Side-chain replacements in a nanobody against a bacterial acyltransferase domain-containing protein

Target sequence, possibly a single domain of the protein: GAQQLGMGRALLESCAAYRATFEEACGYFDELLDLPLRDVMFAEEGSEAAARLNETAYAQPALFTVEVALFRQLEQWGIAPDILLGHS

Starting nanobody (VHH), the binder: EVQLVESGGGLVQPGGSLRLSCTTSTSLFILYEMGWYRQAPGKQRELVASISFEGITNYADSMKGRFTISRDNARNTVFLEMNNLTTEDTAVYYCNAESIFGRRGDDDYWGQGTQVTVSS

Backbone model:
């Protein structure tokens, strides 16, 4: 929910590999979606845009975007990211 | 745009082995099912092996037991270990990347290919 998105916002602000990968993934998905993925993910709580995140068409890309960005950031930090993605 | 660069091809004697690799330019590598295809002169391109992000592999029947596909997600690289090669394995081998979301239709990404020649 909102706490998870707030944590992602902090990573975007402070983690270069996370941010670069997140932005690349958003660019990919925005060609497939009718609203920009970032706008849905960071929409104000209670808004119509925030509610779109409950739809599978947005939830799956959003989850995947966070996972791939985290994967690349953990690589930059020298942590073995395959463990984190192996259960999804 | 995803760019794929194959390497590791060459001339090898029957019974020999080669390891092909394919490196991608994208940070989004894990979004792609990776595959190796081959095309001999005058023949259609055929699947050799594919591997999902999770490591689930699929092999054409004639390659089972001789070829092994693997991927290194940290290095954005997919590999094909080819053992016990015969002259029938002579072909250009192509790396392929297909998005798991699938909406790009005929926009699979392909490498330029690497020649494998099995000859005594």
């Amino acid at each position: 929910g909102a706490q998870q998105l707030g944590m992602g916002r902090a990573l975007l602000e402070s983690c270069a590999a996370y941010r670069a990968t997140f932005e690349e993934a958003c660019g990919y998905f925005d060609e497939l979606l009718d609203l920009p993925l970032r706008d849905v993910m960071f929409a104000e709580e209670g808004s119509e845009a925030a509610a779109r995140l409950n739809e599978t068409a947005y939830a799956q890309p959003a989850l995947f975007t966070v996972e791939v960005a985290l994967f690349r950031q953990l690589e930059q930090w020298g942590i073995a990211p395959d463990i984190l993605l192996g259960h999804s | 745009e995803v760019q794929l660069v194959e390497s590791g091809g060459g001339l090898v004697q029957p019974g020999g082995s080669l390891r092909l690799s394919c490196t991608t330019s994208t940070s989004l590598f894990i979004l792609y099912e990776m595959g190796w295809y081959r095309q001999a002169p005058g023949k259609q391109r055929e699947l050799v092996a594919s591997i999902s992000f999770e490591g689930i592999t699929n092999y054409a029947d004639s390659m089972k037991g001789r070829f092994t596909i693997s991927r290194d997600n940290a290095r954005n690289t997919v590999f094909l270990e080819m053992n016990n090669l015969t002259t029938e394995d002579t072909a250009v081998y192509y790396c392929n990347a297909e998005s798991i979301f699938g909406r790009r239709g005929d926009d699979d990404y392909w490498g330029q290919g690497t020649q494998v020649t099995v000859s005594s």

The site is largely helical. The binder's CDR1 and CDR3 loops cover a hydrophobic patch that includes target Y28, F29, F64 and V68, while target E24 and R72 provide hydrogen bonds. Numbering is sequential along each chain and follows no antibody scheme. All structures and binding changes here are computed predictions, not laboratory observations. Each round starts from the parent, the best design so far.

Round 1. What does L28I, in CDR1, do to the starting design? Prediction: Predicted binding is essentially unchanged, and the parent stays. Like leucine, isoleucine rests against target E24, A25 and V68. It also reaches target Y28, and binder S27 gains a hydrogen bond to target E24, but these additions bring no clear benefit.

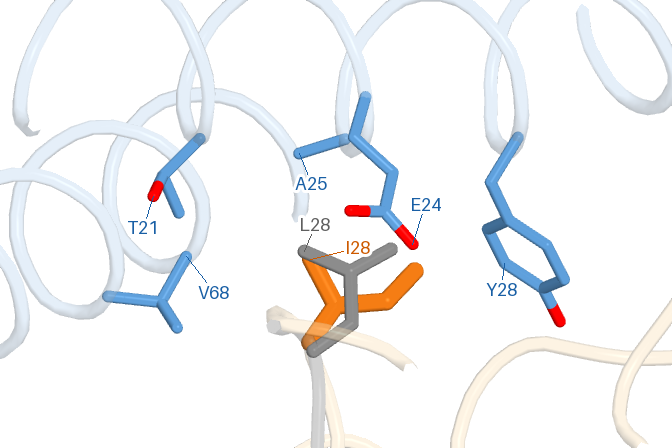
L28I is shown with the old side chain gray, the new one orange, and target T21, E24, A25, Y28 and V68 blue. Only one of the repeated predictions is pictured each time, with dashes for its possible hydrogen bonds; the text goes by what most predictions agree on, which may be fewer bonds.

Round 2. How does the CDR1 pair T26W+L28I fare? Prediction: Predicted affinity falls, so the pair is dropped. In the parent, T26 hydrogen-bonds to target E24; the variant cannot be placed reliably. Since L28I alone is tolerated, the likely cause is tryptophan, which puts a bulky ring in place of a small hydroxyl-bearing side chain.

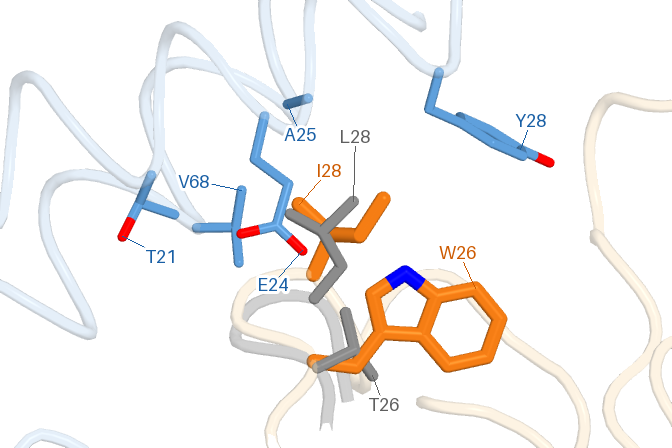
T26W+L28I appears with target T21, E24, A25, Y28 and V68.

Round 3. What follows from I30L+S99P, in CDR1 and CDR3? Prediction: This variant is expected to be a stronger binder and becomes the parent. Binder residue 30 keeps target V68 but trades F64 and L85 for F71. Proline gives up serine's hydrogen bond to target Y28 and only grazes that residue. Elsewhere, the binder's F101 backbone bonds to target Y28, its S27 bonds to target E24 and its F53 meets target F64, while its L28 leaves target V68. The gains seem to outweigh the losses, though neither replacement can be credited alone.

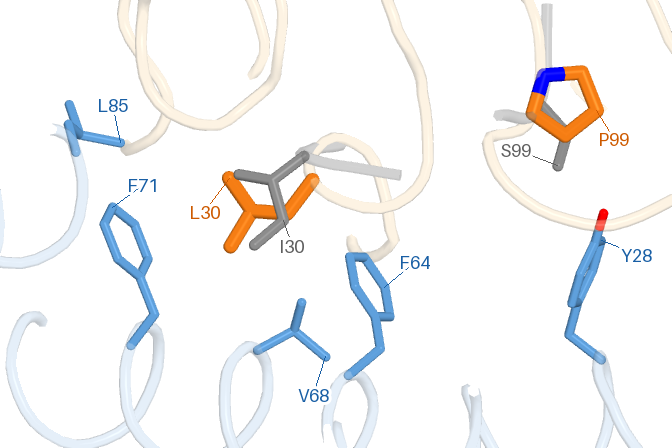
I30L+S99P is drawn among target Y28, F64, V68, F71 and L85.

Round 4. How does the parent respond to S27K+G102V, in CDR1 and CDR3? Prediction: Predicted binding is greatly reduced, and neither replacement is kept. The parent's S27 hydrogen-bonds to target E24 and, through backbone, to R72, while its G102 skims target L32. No dependable pose emerges for the variant. Either larger side chain might crowd the interface, but their effects cannot be separated.

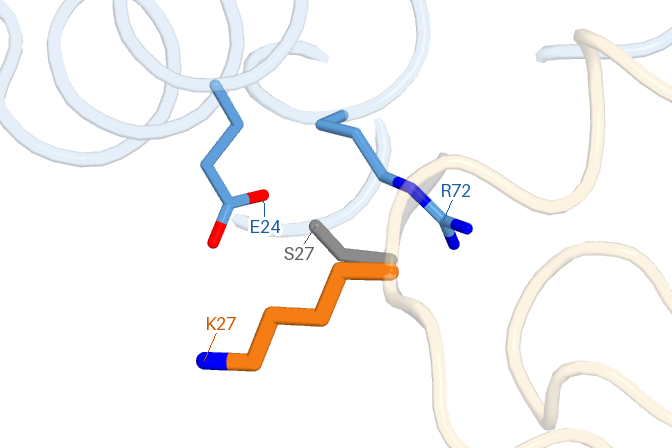
S27K is shown beside target E24 and R72.

Round 5. Does F29L, in the binder's CDR1, matter? Prediction: The variant is expected to be a weaker binder and is set aside. The phenylalanine only brushes target R72, and leucine makes no lasting contact. Binder L28 picks up target T21, but framework N76 loses its hydrogen bond to target R72. The ring may therefore help hold nearby binder residues in position.

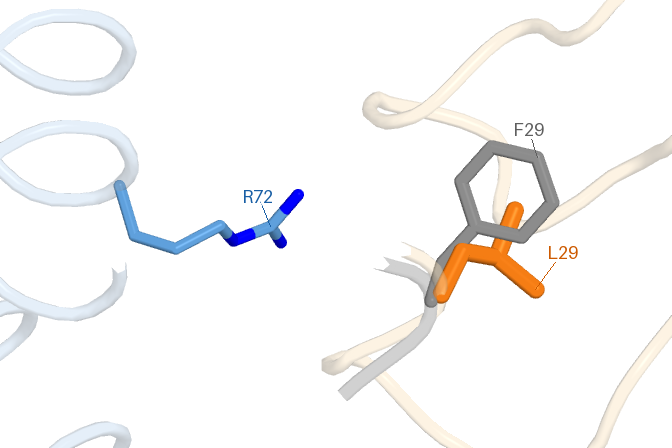
Binder F29L appears with target R72.

Round 6. What happens when L28R puts a positive charge in CDR1? Prediction: Predicted affinity holds about level, leaving the parent in place. Arginine forms salt bridges with target E24 and E31 and lies against Y28 instead of A25. Binder N73 moves from target F71 and R72 to E75, and binder L30 also loses F71. The new charge pairing plausibly just offsets the lost contacts.

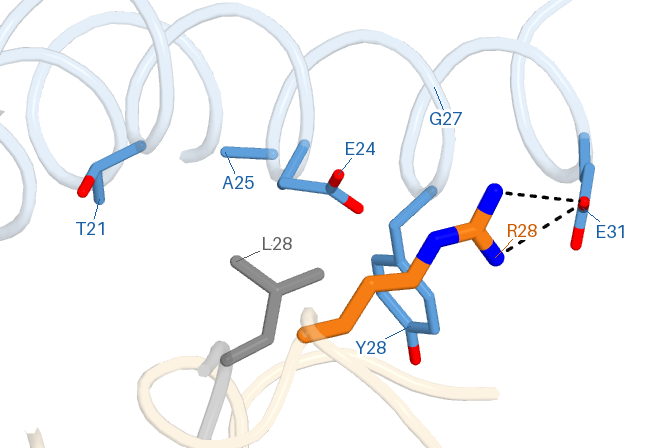
L28R is drawn with target T21, E24, A25, Y28 and E31.

Round 7. What is the effect of T26S+F101D, in CDR1 and CDR3? Prediction: Predicted affinity falls sharply, and the pair is discarded. The parent's T26 bonds to target E24, and its F101 nestles against target F29, Q60, P61 and F64. The variant's pose is uncertain. Serine retains a hydroxyl, so a charged aspartate in that mostly nonpolar pocket is the likelier problem, although this round does not isolate it.

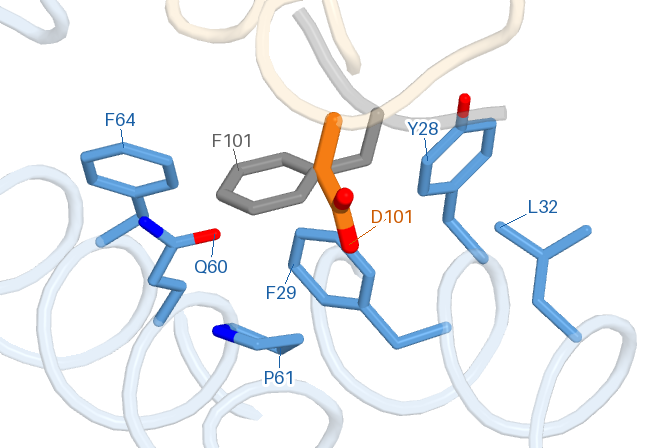
F101D is shown with target Y28, F29, L32, Q60, P61 and F64.

Round 8. Where does L28E+F101L, in the same loops, lead? Prediction: A much weaker binder is expected, so the parent stands. With no trustworthy pose, the explanation rests on the old contacts. Binder L28 lies against target E24 and A25, where glutamate could meet charge repulsion, and leucine may fill the pocket around binder F101 less fully than a ring does. Either or both could be responsible.

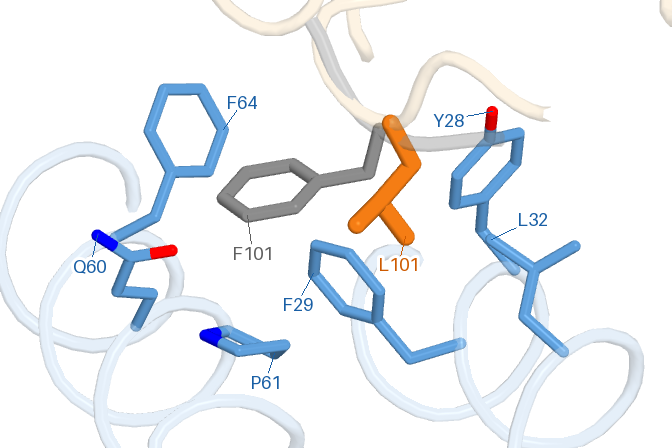
F101L, laid onto the parent's pose, appears with target Y28, F29, L32, Q60, P61 and F64.

Round 9. What comes of L30K+E54D, in CDR1 and CDR2? Prediction: Predicted binding is reduced, and both are left behind. Lysine retains target F71 but loses V68, and the shorter aspartate gives up faint contact with target L85, G86 and H87. Binder L28 regains target V68, while binder S27 loses its bond to target E24. A charge probably suits this hydrophobic surface poorly, though E54D may contribute.

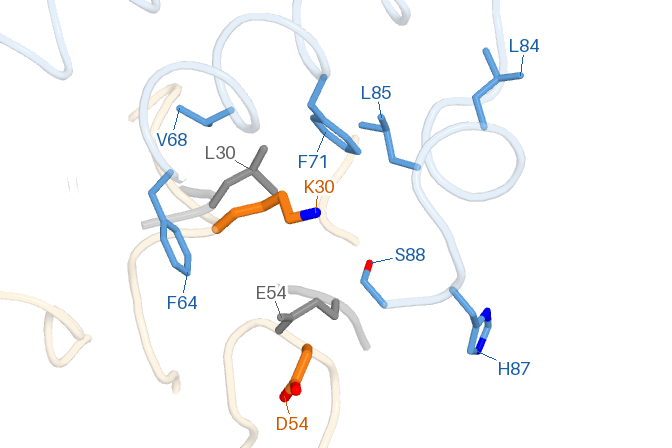
L30K+E54D is drawn with target residues including F64, V68, F71, L85 and H87.

Round 10. How does S27G, in CDR1, compare with the parent? Prediction: Predicted affinity falls, so serine stays. Glycine preserves the backbone hydrogen bond to target R72 but has no hydroxyl to offer target E24. That missing bond, perhaps with added loop flexibility, is a reasonable explanation.

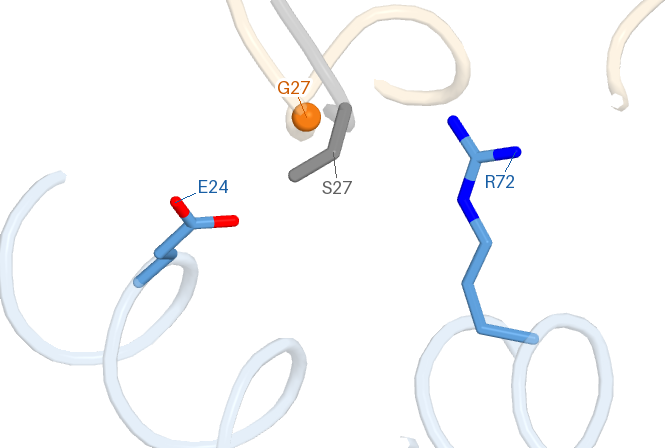
S27G appears alongside target E24 and R72.

Round 11. What does L28I+P99Q, in CDR1 and CDR3, bring? Prediction: The result is expected to be a weaker binder and is not adopted. The parent's L28 sits against target E24 and A25, and its P99 hardly reaches target Y28; the new contacts cannot be assigned with confidence. L28I is tolerated in round 1, hinting that proline's constraint on the loop matters, but that comparison involves a different parent.

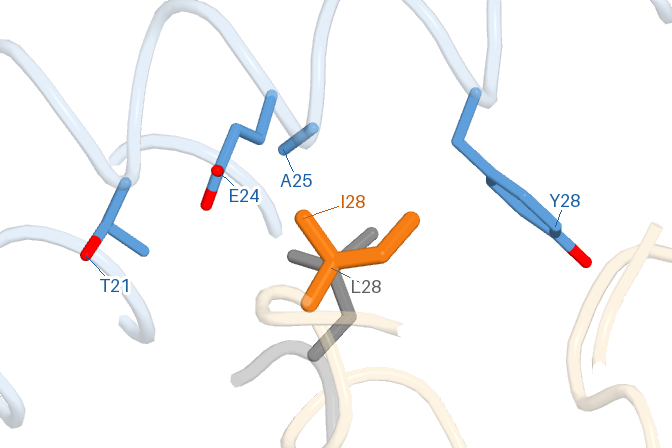
L28I is shown with target T21, E24, A25 and Y28.

Round 12. What if CDR1 carries L30W? Prediction: Predicted binding is reduced, and leucine is retained. It fits against target V68 and F71, whereas the tryptophan variant has no well-defined placement. Both side chains are hydrophobic, so size or shape is the probable obstacle.

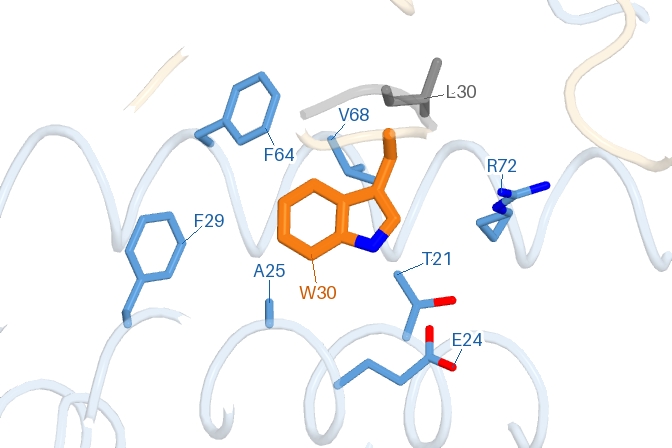
L30W is drawn among target residues including E24, F29, F64, V68 and R72.

Round 13. What does F101Q do in CDR3? Prediction: Predicted affinity falls, and the parent remains. Glutamine removes the ring that contacts target F29, Q60, P61 and F64, and the variant cannot be positioned with confidence. This single replacement supports the inference that the pocket prefers a large nonpolar ring, consistent with rounds 7 and 8.

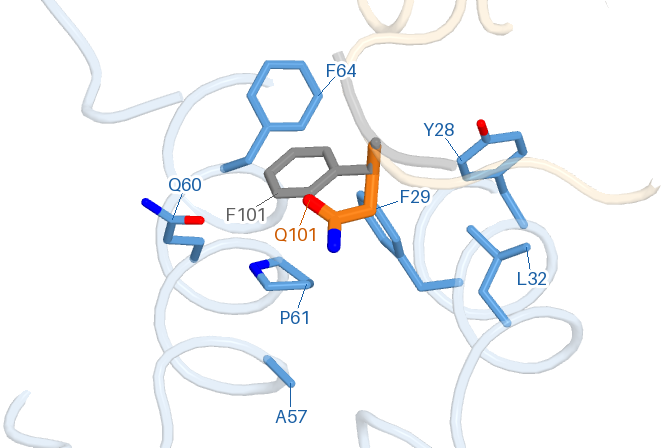
F101Q appears with target residues including Y28, F29, Q60, P61 and F64.

Round 14. How does G102P, next along CDR3, turn out? Prediction: Predicted binding is improved, making this the new parent. Glycine skims target L32, and proline is only lightly in touch with Y28 and L32. The larger change is at binder R103, which now lies against target Y28 and E31 and forms a salt bridge with E31. Proline may stiffen the loop in a shape that presents this arginine well.

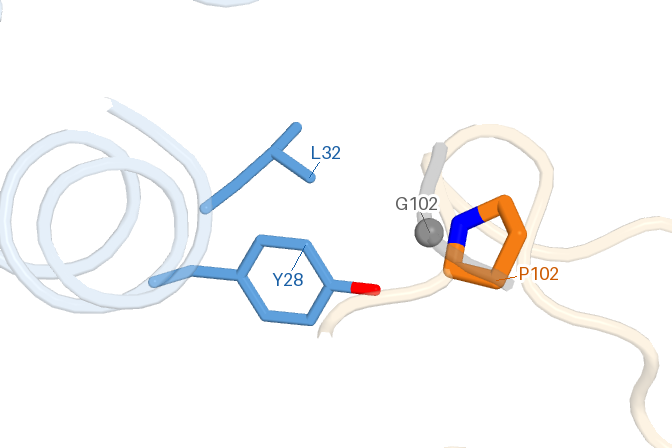
G102P is shown near target Y28 and L32.

Round 15. What results from L28F in CDR1? Prediction: A weaker binder is expected, and the replacement is dropped. Phenylalanine keeps leucine's current contacts with target E24, A25 and Y28 and adds F64 and V68, but the binder moves. Its S27 loses hydrogen bonds to target E24 and R72, its L30 swaps target F71 for R72, and its F53 reaches target V68 and F71. The extra packing apparently fails to repay the lost polar anchoring.

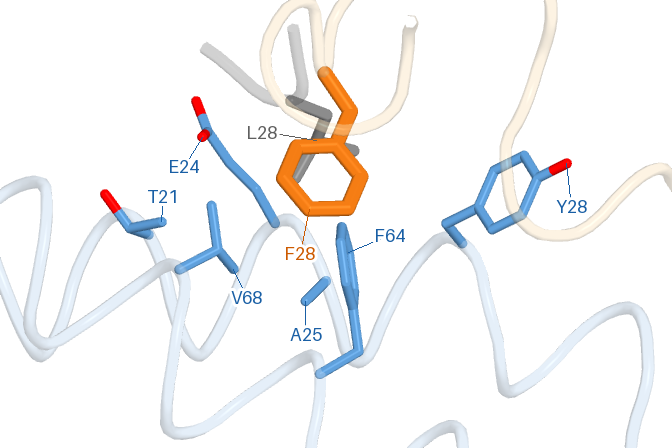
L28F is drawn with target T21, E24, A25, Y28, F64 and V68.

Round 16. What is the consequence of T57A in CDR2? Prediction: Predicted affinity stays about the same, and the parent is kept. Neither threonine nor alanine makes a persistent contact with the target, which fits a position outside the interface.

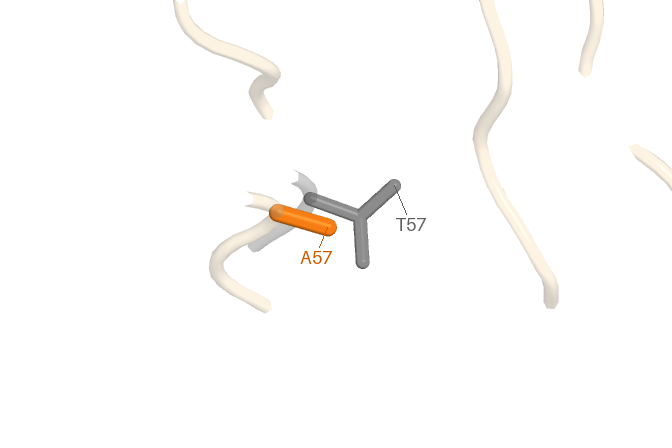
T57A is shown with no target residue close enough to draw.

Round 17. How does L28I+F53A, in CDR1 and CDR2, perform? Prediction: Predicted affinity rises, and both replacements enter the parent. Isoleucine adds target V68 to the contacts with E24, A25 and Y28. Alanine gives up the ring's contact with target F64 and merely grazes L85. Binder L30 now reaches F64, and binder T26 and S27 gain hydrogen bonds to target E24, the latter through backbone, although binder L31 loses target F29. Removing the ring may let CDR1 settle more closely, but F53A is never tested alone, so the credit belongs to the pair.

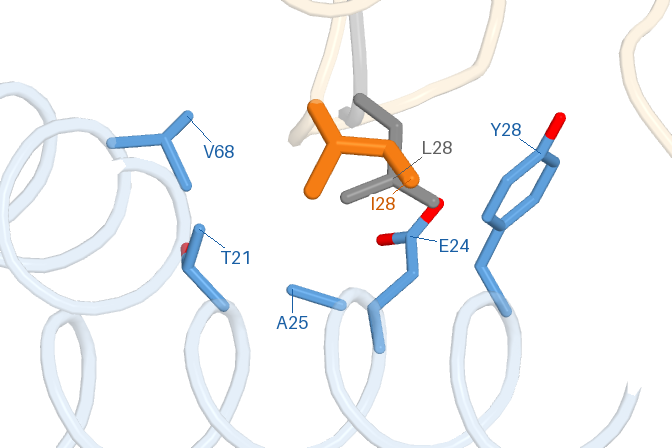
L28I appears among target T21, E24, A25, Y28 and V68.

Round 18. What happens with L30I+F101K, in CDR1 and CDR3? Prediction: Predicted binding is greatly reduced, so the parent stands. Isoleucine holds target F64, V68 and L85 but loses F71. Lysine keeps the backbone bond to target Y28 but none of the ring's packing against F29, Q60, P61 and F64. Binder L31 regains target F29, yet binder S27, N73 and D107 lose contacts with target E24, F71 and Y28, respectively. Losing the ring probably matters, given round 13, though L30I may share the cost.

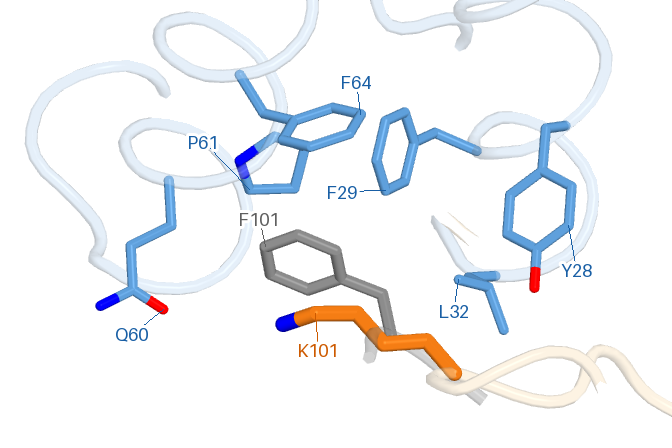
F101K is drawn with target Y28, F29, L32, Q60, P61 and F64.

The best design overall comes from round 17 and carries L28I+I30L+F53A+S99P+G102P. It is expected to be a much stronger binder than the start, and its interface is modelled with confidence.

Final sequence: EVQLVESGGGLVQPGGSLRLSCTTSTSIFLLYEMGWYRQAPGKQRELVASISAEGITNYADSMKGRFTISRDNARNTVFLEMNNLTTEDTAVYYCNAEPIFPRRGDDDYWGQGTQVTVSS

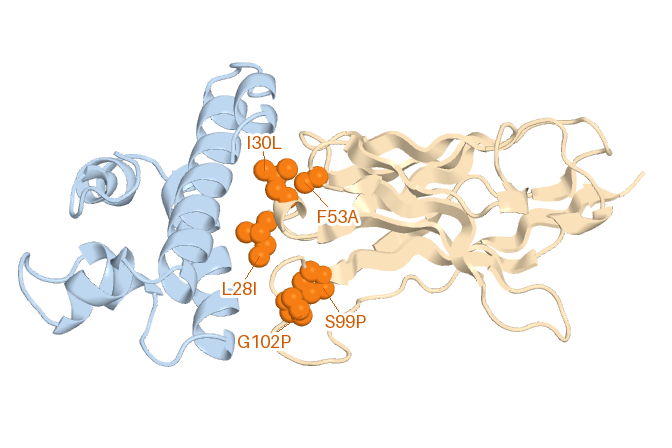
The whole final complex shows the target in pale blue and the binder in pale orange, with side chains that differ from the start as orange spheres.

The predictions favor a binder with a closely fitted hydrophobic center. In CDR3, that means phenylalanine at 101, against target F29, Q60, P61 and F64. In CDR1, it means medium-sized aliphatic side chains: binder I28 on target E24, A25, Y28 and V68, binder L30 on target F64, V68, F71 and L85, and binder L31 on target Y28 and F64.

Around this center, they favor small hydroxyl-bearing residues at binder 26 and 27 for target E24, with S27 also bonding to target T21. Binder S27, N73 and N76 hold target R72, binder R103 pairs with target E31, and binder D107 bonds to target Y28. Residues with little contact also count: binder F29 and P102 are each preferred to the alternative tested, perhaps because they shape the loops, while P99 and A53 are supported only as members of pairs.

The predictions argue against charged, polar or smaller replacements for binder F101, aromatic bulk at 28 or 30, and removing the hydroxyl at 27. Paired replacements also cast doubt on tryptophan at 26 and lysine at 30. An added contact appears most useful when it leaves the existing hydrogen bonds to target E24 and R72 intact.